Side-chain changes in a minibinder against FlgN

The target was the flagellar biosynthesis protein FlgN.

Target sequence: MKVDNDKAAMACAELSESLWRVRDLLELLAYRVEVQRALVETGRATWIARSTREVDQLLQQIRTAELMRAIETAPAAQALMLSDDASLGEIAAAAPAPWDHVIAEHRHALLEATSDLTQAALANRDLLANGARAVEDVLAQFSGPHTSSTYSAAGTPEHDPTRRLFDQSS

Starting binder sequence: MDEEEILREELRFLIELFKTTGKINDIVIFIFYLAKDPDDEDVERFFEELEKYNKEDDKELERLEKARKKREK

Modelled complex:
């Protein structure tokens, strides 16, 4: 039984188009994560809520794009006589030229993009967690049991660097 | 404006950003799983590290939400 190269090429072209969409959105997400970090570090609180909405909207777009990509994987896998859930590596290995190289490049780019995003998200996680802890320590002065309220004025909020990043410059 | 109200709003924003960071990891895991080679040991280590970080995120988010709700009383 032989692979129909014309059918495989057409299915790989459609898969490649959907992979480009996922890659473009991941690149935009990496940029917006860097913007979000910069806003937190420079205390631009007025823009932080907008940045959060933009990231949430982008994550929804990425989910939709990935669903479309998953749908396009099945025709490509079928044309190559692979399982419907074949990996991109398996598709690249079986695909006719030039799609073997095209799909392999998509795979490399996706792995690199996900690695880069993970590192950016981890860095942002620590920044945000430390900032939130600093804010909650200050808030404890207003609503906790009396035993620490006055005492905690002894320098908890004024030397927190994350709090300075959220300070309004007015 | 009440300094306590400003700080409560600031805490809310930070927690929402933290949640958004966790959503990024979820998308990354889904896409990475589809793109990985089945036999790549470096990929398996990356996946294990990512799951470890997600577990730490869940713990930290739970702690922060508890602290926020306590402050709202």
């Amino acid at each position: 039984m032989k692979v129909d190269n014309d059918k495989a090429a057409m299915a790989c072209a459609e898969l490649s188009e959907s992979l480009w969409r996922v890659r473009d959105l991941l690149e935009l997400l990496a940029y917006r994560v860097e913007v979000q970090r910069a806003l937190v570090e420079t205390g631009r609180a007025t823009w932080i809520a907008r940045s959060t909405r933009e990231v949430d909207q982008l994550l929804q777009q990425i989910r939709t794009a990935e669903l479309m990509r998953a749908i396009e994987t099945a025709p490509a896998a079928q044309a190559l006589m692979l399982s419907d859930d074949a990996s991109l590596g398996e598709i690249a290995a079986a695909a006719p030229a030039p799609w073997d190289h095209v799909i392999a490049e998509h795979r490399h780019a996706l792995l690199e993009a996900t690695s880069d995003l993970t590192q950016a998200a981890l860095a942002n996680r620590d920044l945000l967690a430390n900032g939130a802890r600093a804010v909650e320590d200050v808030l404890a002065q207003f609503s906790g049991p009396h035993t620490s309220s006055t005492y905690s004025a002894a320098g908890t909020p004024e030397h927190d660097p994350t709090r300075r990043l959220f300070d309004q410059s007015s | 404006m009440d300094e306590e109200e400003i700080l409560r709003e600031e805490l809310r924003f930070l927690i929402e950003l933290f949640k958004t960071t966790g959503k990024i990891n979820d998308i990354v895991i889904f896409i990475f799983y589809l793109a990985k080679d089945p036999d790549d040991e470096d990929v398996e280590r990356f996946f294990e590290e990512l799951e470890k970080y997600n577990k730490e995120d869940d713990k930290e988010l739970e702690r922060l939400e508890k602290a926020r709700k306590k402050r709202e009383k």

All structures and outcomes here were computed predictions, untested by experiment.

Design 1 made two changes in the starting binder's first helix, L17W and I27D. L17 had packed against target Q36, I48 and L128, and I27 against target L59, I62 and R63. The pair was predicted to destabilize the complex severely and was dropped. No reliable binding pose emerged. An oversized indole or a charge among aliphatic side chains could have been responsible.

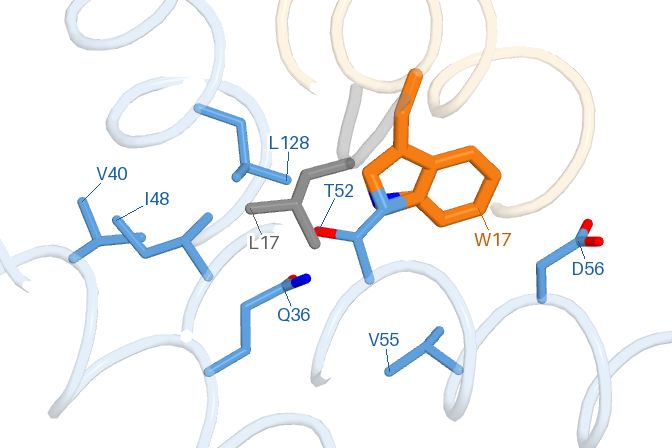
L17W, with the old side chain gray, the new one orange, and target residues including Q36, I48 and L128 blue. Only one of the repeated predictions is pictured each time, with dashes for its possible hydrogen bonds; the text follows the consensus of the predictions, so the two can differ.

Design 2 introduced F13L and T20N into the same helix, where F13 had touched target A49 and T20 target V55. Predicted to stabilize the complex, it became the parent sequence, the basis for further changes. L13 still met A49, while N20 kept V55, reached target T52 and hydrogen-bonded to target Q36 and D56. The longer amide plausibly suited this polar patch, although neither change was tried alone.

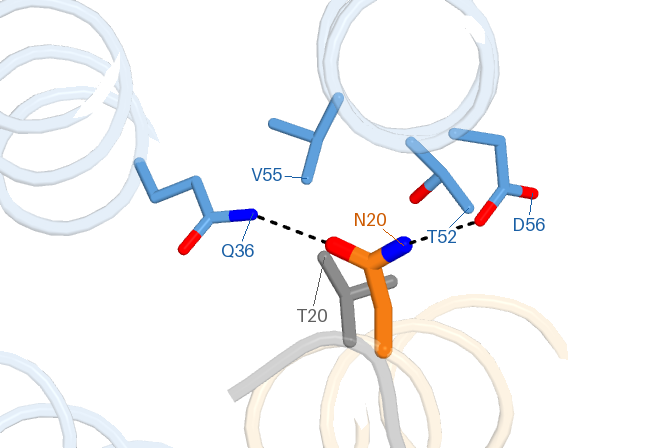
T20N beside target Q36, T52, V55 and D56.

Design 3 combined E4Q and F30L in the first helix. E4 had rested on target F142, and F30 had no consistent partner in this parent. Predicted stability stayed about level, so the parent sequence remained. Q4 kept F142 and L30 grazed target E66, suggesting that neither the charge nor the ring was essential.

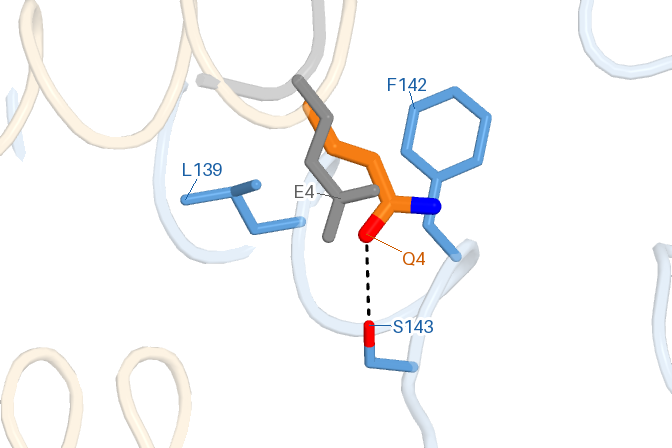
E4Q near target L139, F142 and S143.

Design 4 paired A35L, at the first helix's end, with R71V in the second. A35 had packed against target L110 and L111 and made a backbone hydrogen bond to target R107; R71 had touched target L139 and A140. The prediction was essentially neutral, and the pair was set aside. L35 retained alanine's contacts and added packing against R107, while V71 kept only L139. Binder I24 lost target V55 and L59, perhaps offsetting any gain.

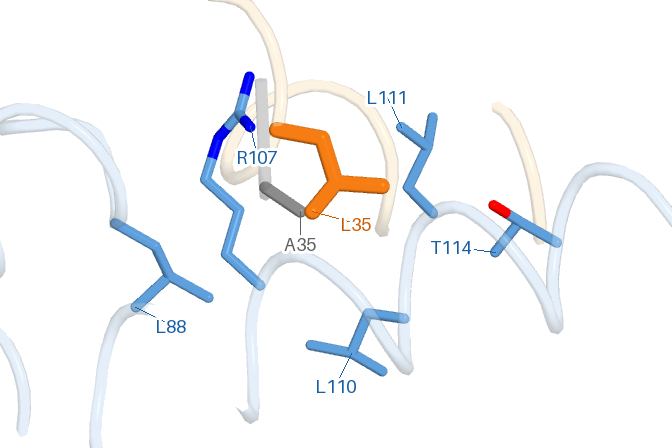
A35L among target R107, L110 and L111.

Design 5 carried I31Y, at a first-helix position that had contacted target L26, E66 and T114. This change was predicted to stabilize the complex and joined the parent sequence. In a shifted pose, Y31 packed against target V22, L26 and E66 and hydrogen-bonded to E66. Tyrosine probably suited this mixed site by offering a ring to the nonpolar residues and a hydroxyl to the carboxylate.

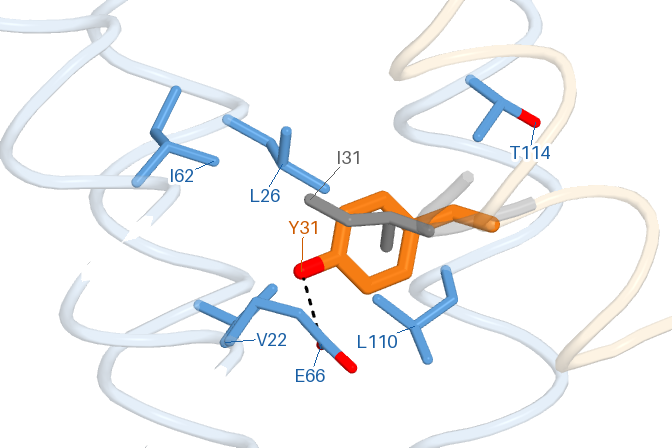
I31Y with target V22, L26, E66 and T114.

Design 6 tried I6M early in the first helix, where isoleucine had lacked a lasting target contact. Modelled stability hardly moved, and the parent sequence stood. Methionine found no steady partner either, which likely explained the tolerance.

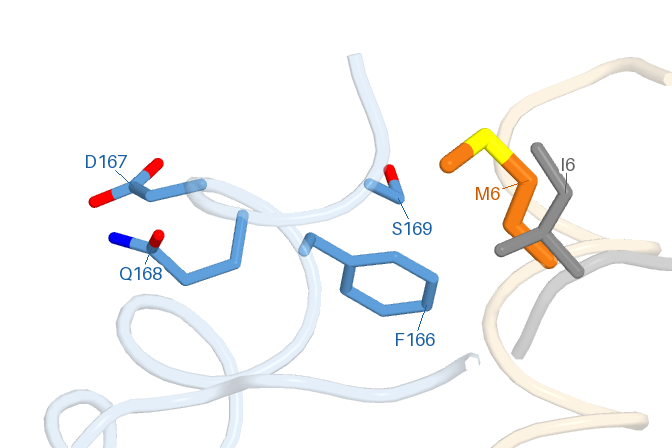
I6M near target F166, D167 and Q168.

Design 7 made E3Q at a nearby position, also without a regular target contact. The complex was predicted to be about as stable as before, so E3 stayed. Glutamine likewise remained unengaged, suggesting that this charge mattered little.

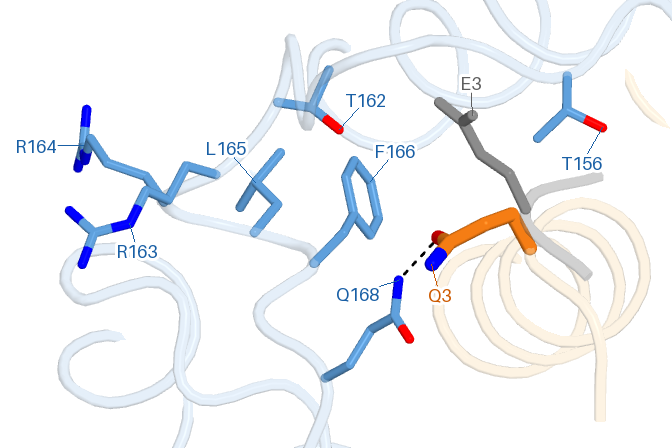
E3Q with target R163, R164 and F166.

Design 8 placed D2L in the binder's opening loop, where aspartate had no persistent partner. No appreciable effect on stability was predicted, and the change was discarded. Leucine made no steady contact, so presumably buried little against the target.

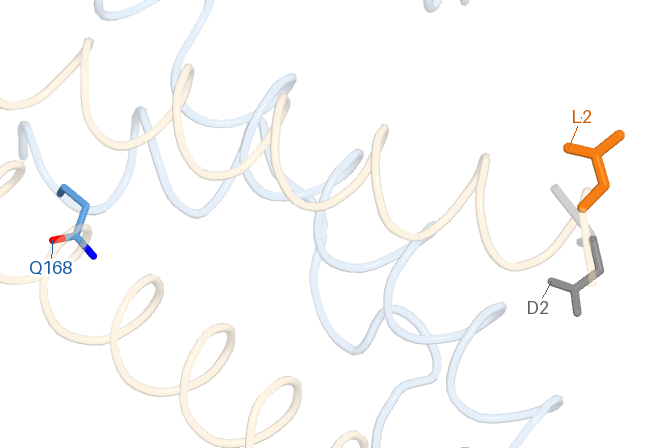
D2L near target Q168.

Design 9 brought together L17V and F30K. L17 had nestled among target Q36, I48, T52 and L128, and F30 by now lay against target E66. Together they were predicted to destabilize the complex and were rejected. The binder adopted a different pose, with V17 on target I48 and A49 and K30 forming no lasting salt bridge or other contact. Valine may have been too short for leucine's site, though the lysine could also have contributed.

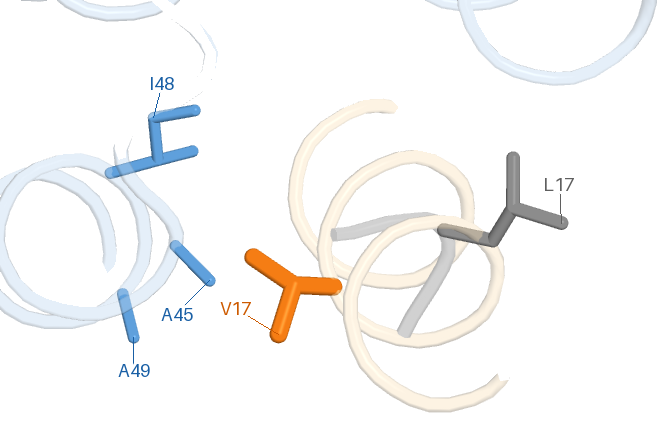
L17V with target A45, I48 and A49, the old binder overlaid on the new pose.

Design 10 tested R71V alone, with R71 then touching target L139. The prediction was a stabilized complex, and the parent sequence took up V71. Valine only brushed L139. Elsewhere, binder L11 gained target V135 and binder L13 gained target A45 and F166, while some other contacts disappeared. The local contacts did not explain the benefit, and design 4 differed in both its parent and its accompanying change.

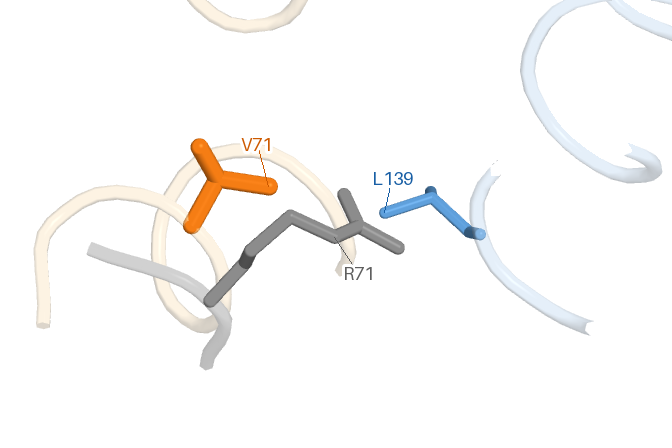
R71V with target L139, the old binder overlaid on the new pose.

Design 11 combined I6Q with the second-helix change L50I. In this parent, I6 had touched target Q168, and L50 had grazed target T118. The pair was predicted to stabilize the complex, and both were carried forward. Q6 lightly met target F166, and I50 remained marginal at T118. Binder L11 gained target L139 and binder F18 gained target A132, so the benefit may have been indirect; neither change could be credited separately.

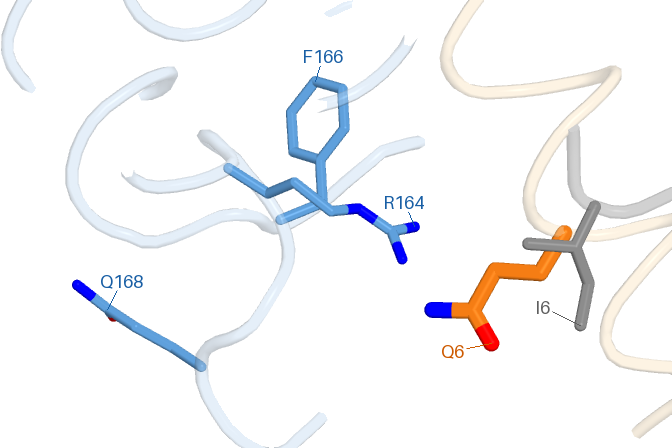
I6Q near target R164, F166 and Q168.

Design 12 introduced A67Q in the second helix, where alanine had just reached target L139. Strong destabilization was predicted, so A67 was retained. Glutamine found no steady partner, the pose shifted, and binder N20 lost its packing with target T52 and hydrogen bond to target D56. The larger side chain may have disturbed how the helices were seated.

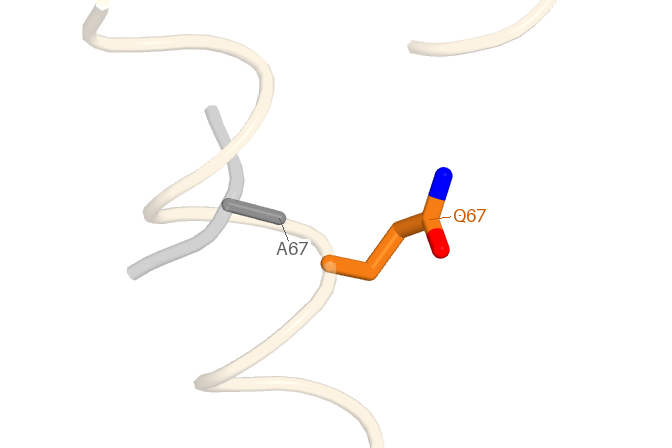
A67Q, the old binder overlaid on the new pose, with no target residue close enough to draw.

Design 13 changed both helices with L34M and F46L. L34 had packed against target R69 and L88, while F46 had skimmed target T118. The combination was predicted to destabilize the complex and was not kept. M34 held the same partners and L46 packed against T118, but binder E10 lost packing with target F166, and binder L11 with target L139. Contacts at the changed positions offered no clear explanation.

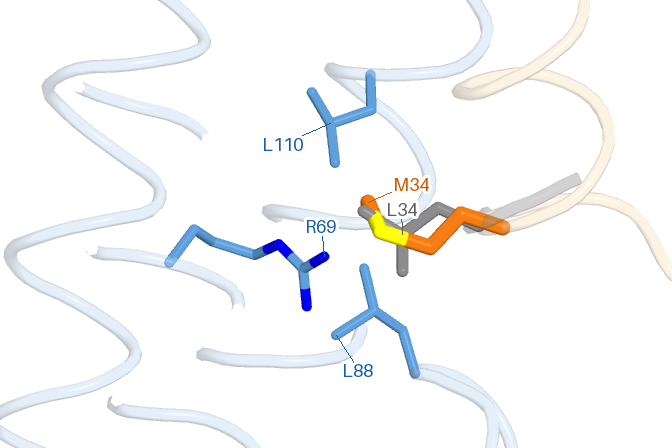
L34M beside target R69, L88 and L110.

Design 14 put L11V and K23P in the first helix. L11 had contacted target V135 and L139; K23 had formed a salt bridge with target D56 and leaned on target L59. Predicted stability was roughly unchanged, leaving the parent sequence in place. V11 only grazed V135, and P23 kept L59 without the salt bridge. Proline usually strains a helix, but binder E16 exchanged its proximity to the like-charged D56 for a hydrogen bond to target T52, possibly compensating.

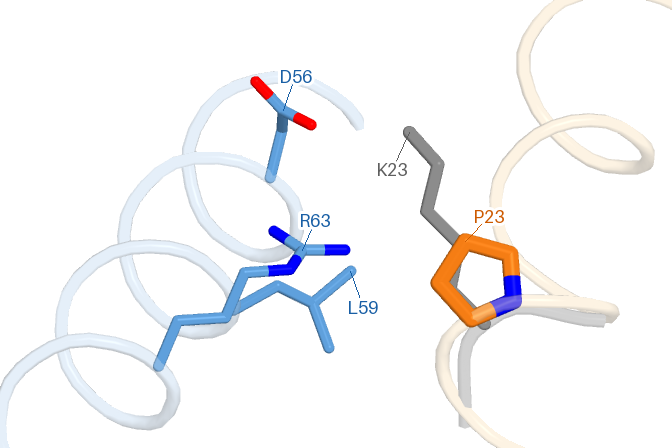
K23P beside target D56, L59 and R63.

Design 15 made K36G in the loop between the helices, where lysine had lain against target L111. This was predicted to destabilize the complex greatly, and K36 stayed. Glycine scarcely reached target R107 and L111. Losing lysine's aliphatic stem and loosening the loop were both plausible causes.

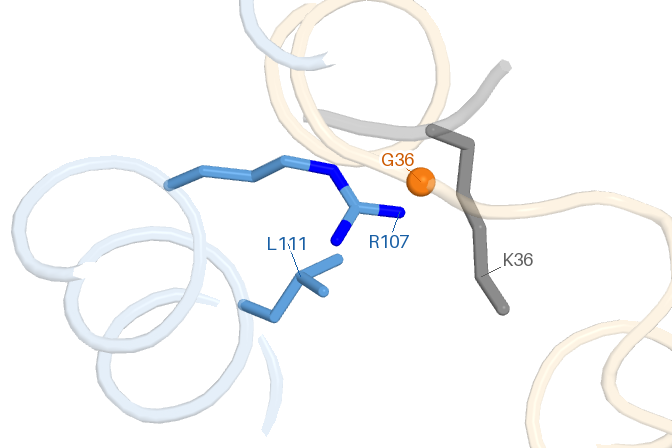
K36G near target R107 and L111.

Design 16 applied Y31I, replacing the tyrosine that had touched target V22 and L26 and hydrogen-bonded to target E66. A large destabilization was predicted, and the parent sequence was kept. Isoleucine packed against target L26, L110 and T114 but lost V22 and E66. As in design 5, this suggested that the site favored tyrosine's reach and hydroxyl.

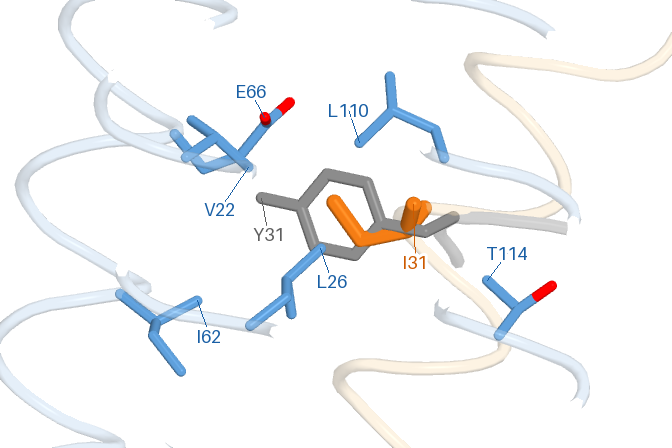
Y31I with target V22, L26, E66, L110 and T114.

The best overall was design 11, which carried I6Q, F13L, T20N, I31Y, L50I and R71V. Its confidently modelled complex was predicted to be far more stable than the starting one.

Final binder sequence: MDEEEQLREELRLLIELFKNTGKINDIVIFYFYLAKDPDDEDVERFFEEIEKYNKEDDKELERLEKARKKVEK

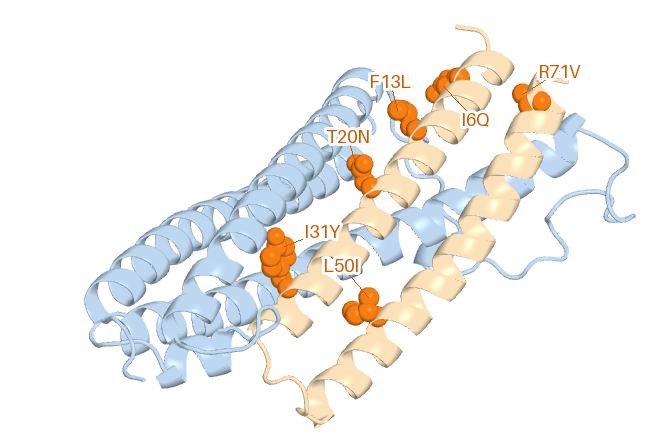
The final complex, with the target pale blue, the binder pale orange and changed side chains as orange spheres.

The predictions favored a first helix with nonpolar side chains at binder positions 7, 11, 14, 17, 18 and 24, including leucine at 17, and polar groups where the target offered partners. The clearest case was binder Y31 against target V22, L26 and E66; binder N20 beside target Q36 and D56 was supported only as part of a pair. Around the loop, binder A35, K36 and D37 engaged target R107 and L111, while in the second helix Y53 and the acidic E56 and D57 met target R125. Valine was preferred to arginine at binder position 71 when changed alone.

The predictions disfavored isoleucine at binder position 31, glycine at 36 and glutamine at 67, along with the pairs L17W with I27D, L17V with F30K, and L34M with F46L. Changes at positions 2 to 4 made little predicted difference, but position 67 showed that sparse target contact did not guarantee tolerance.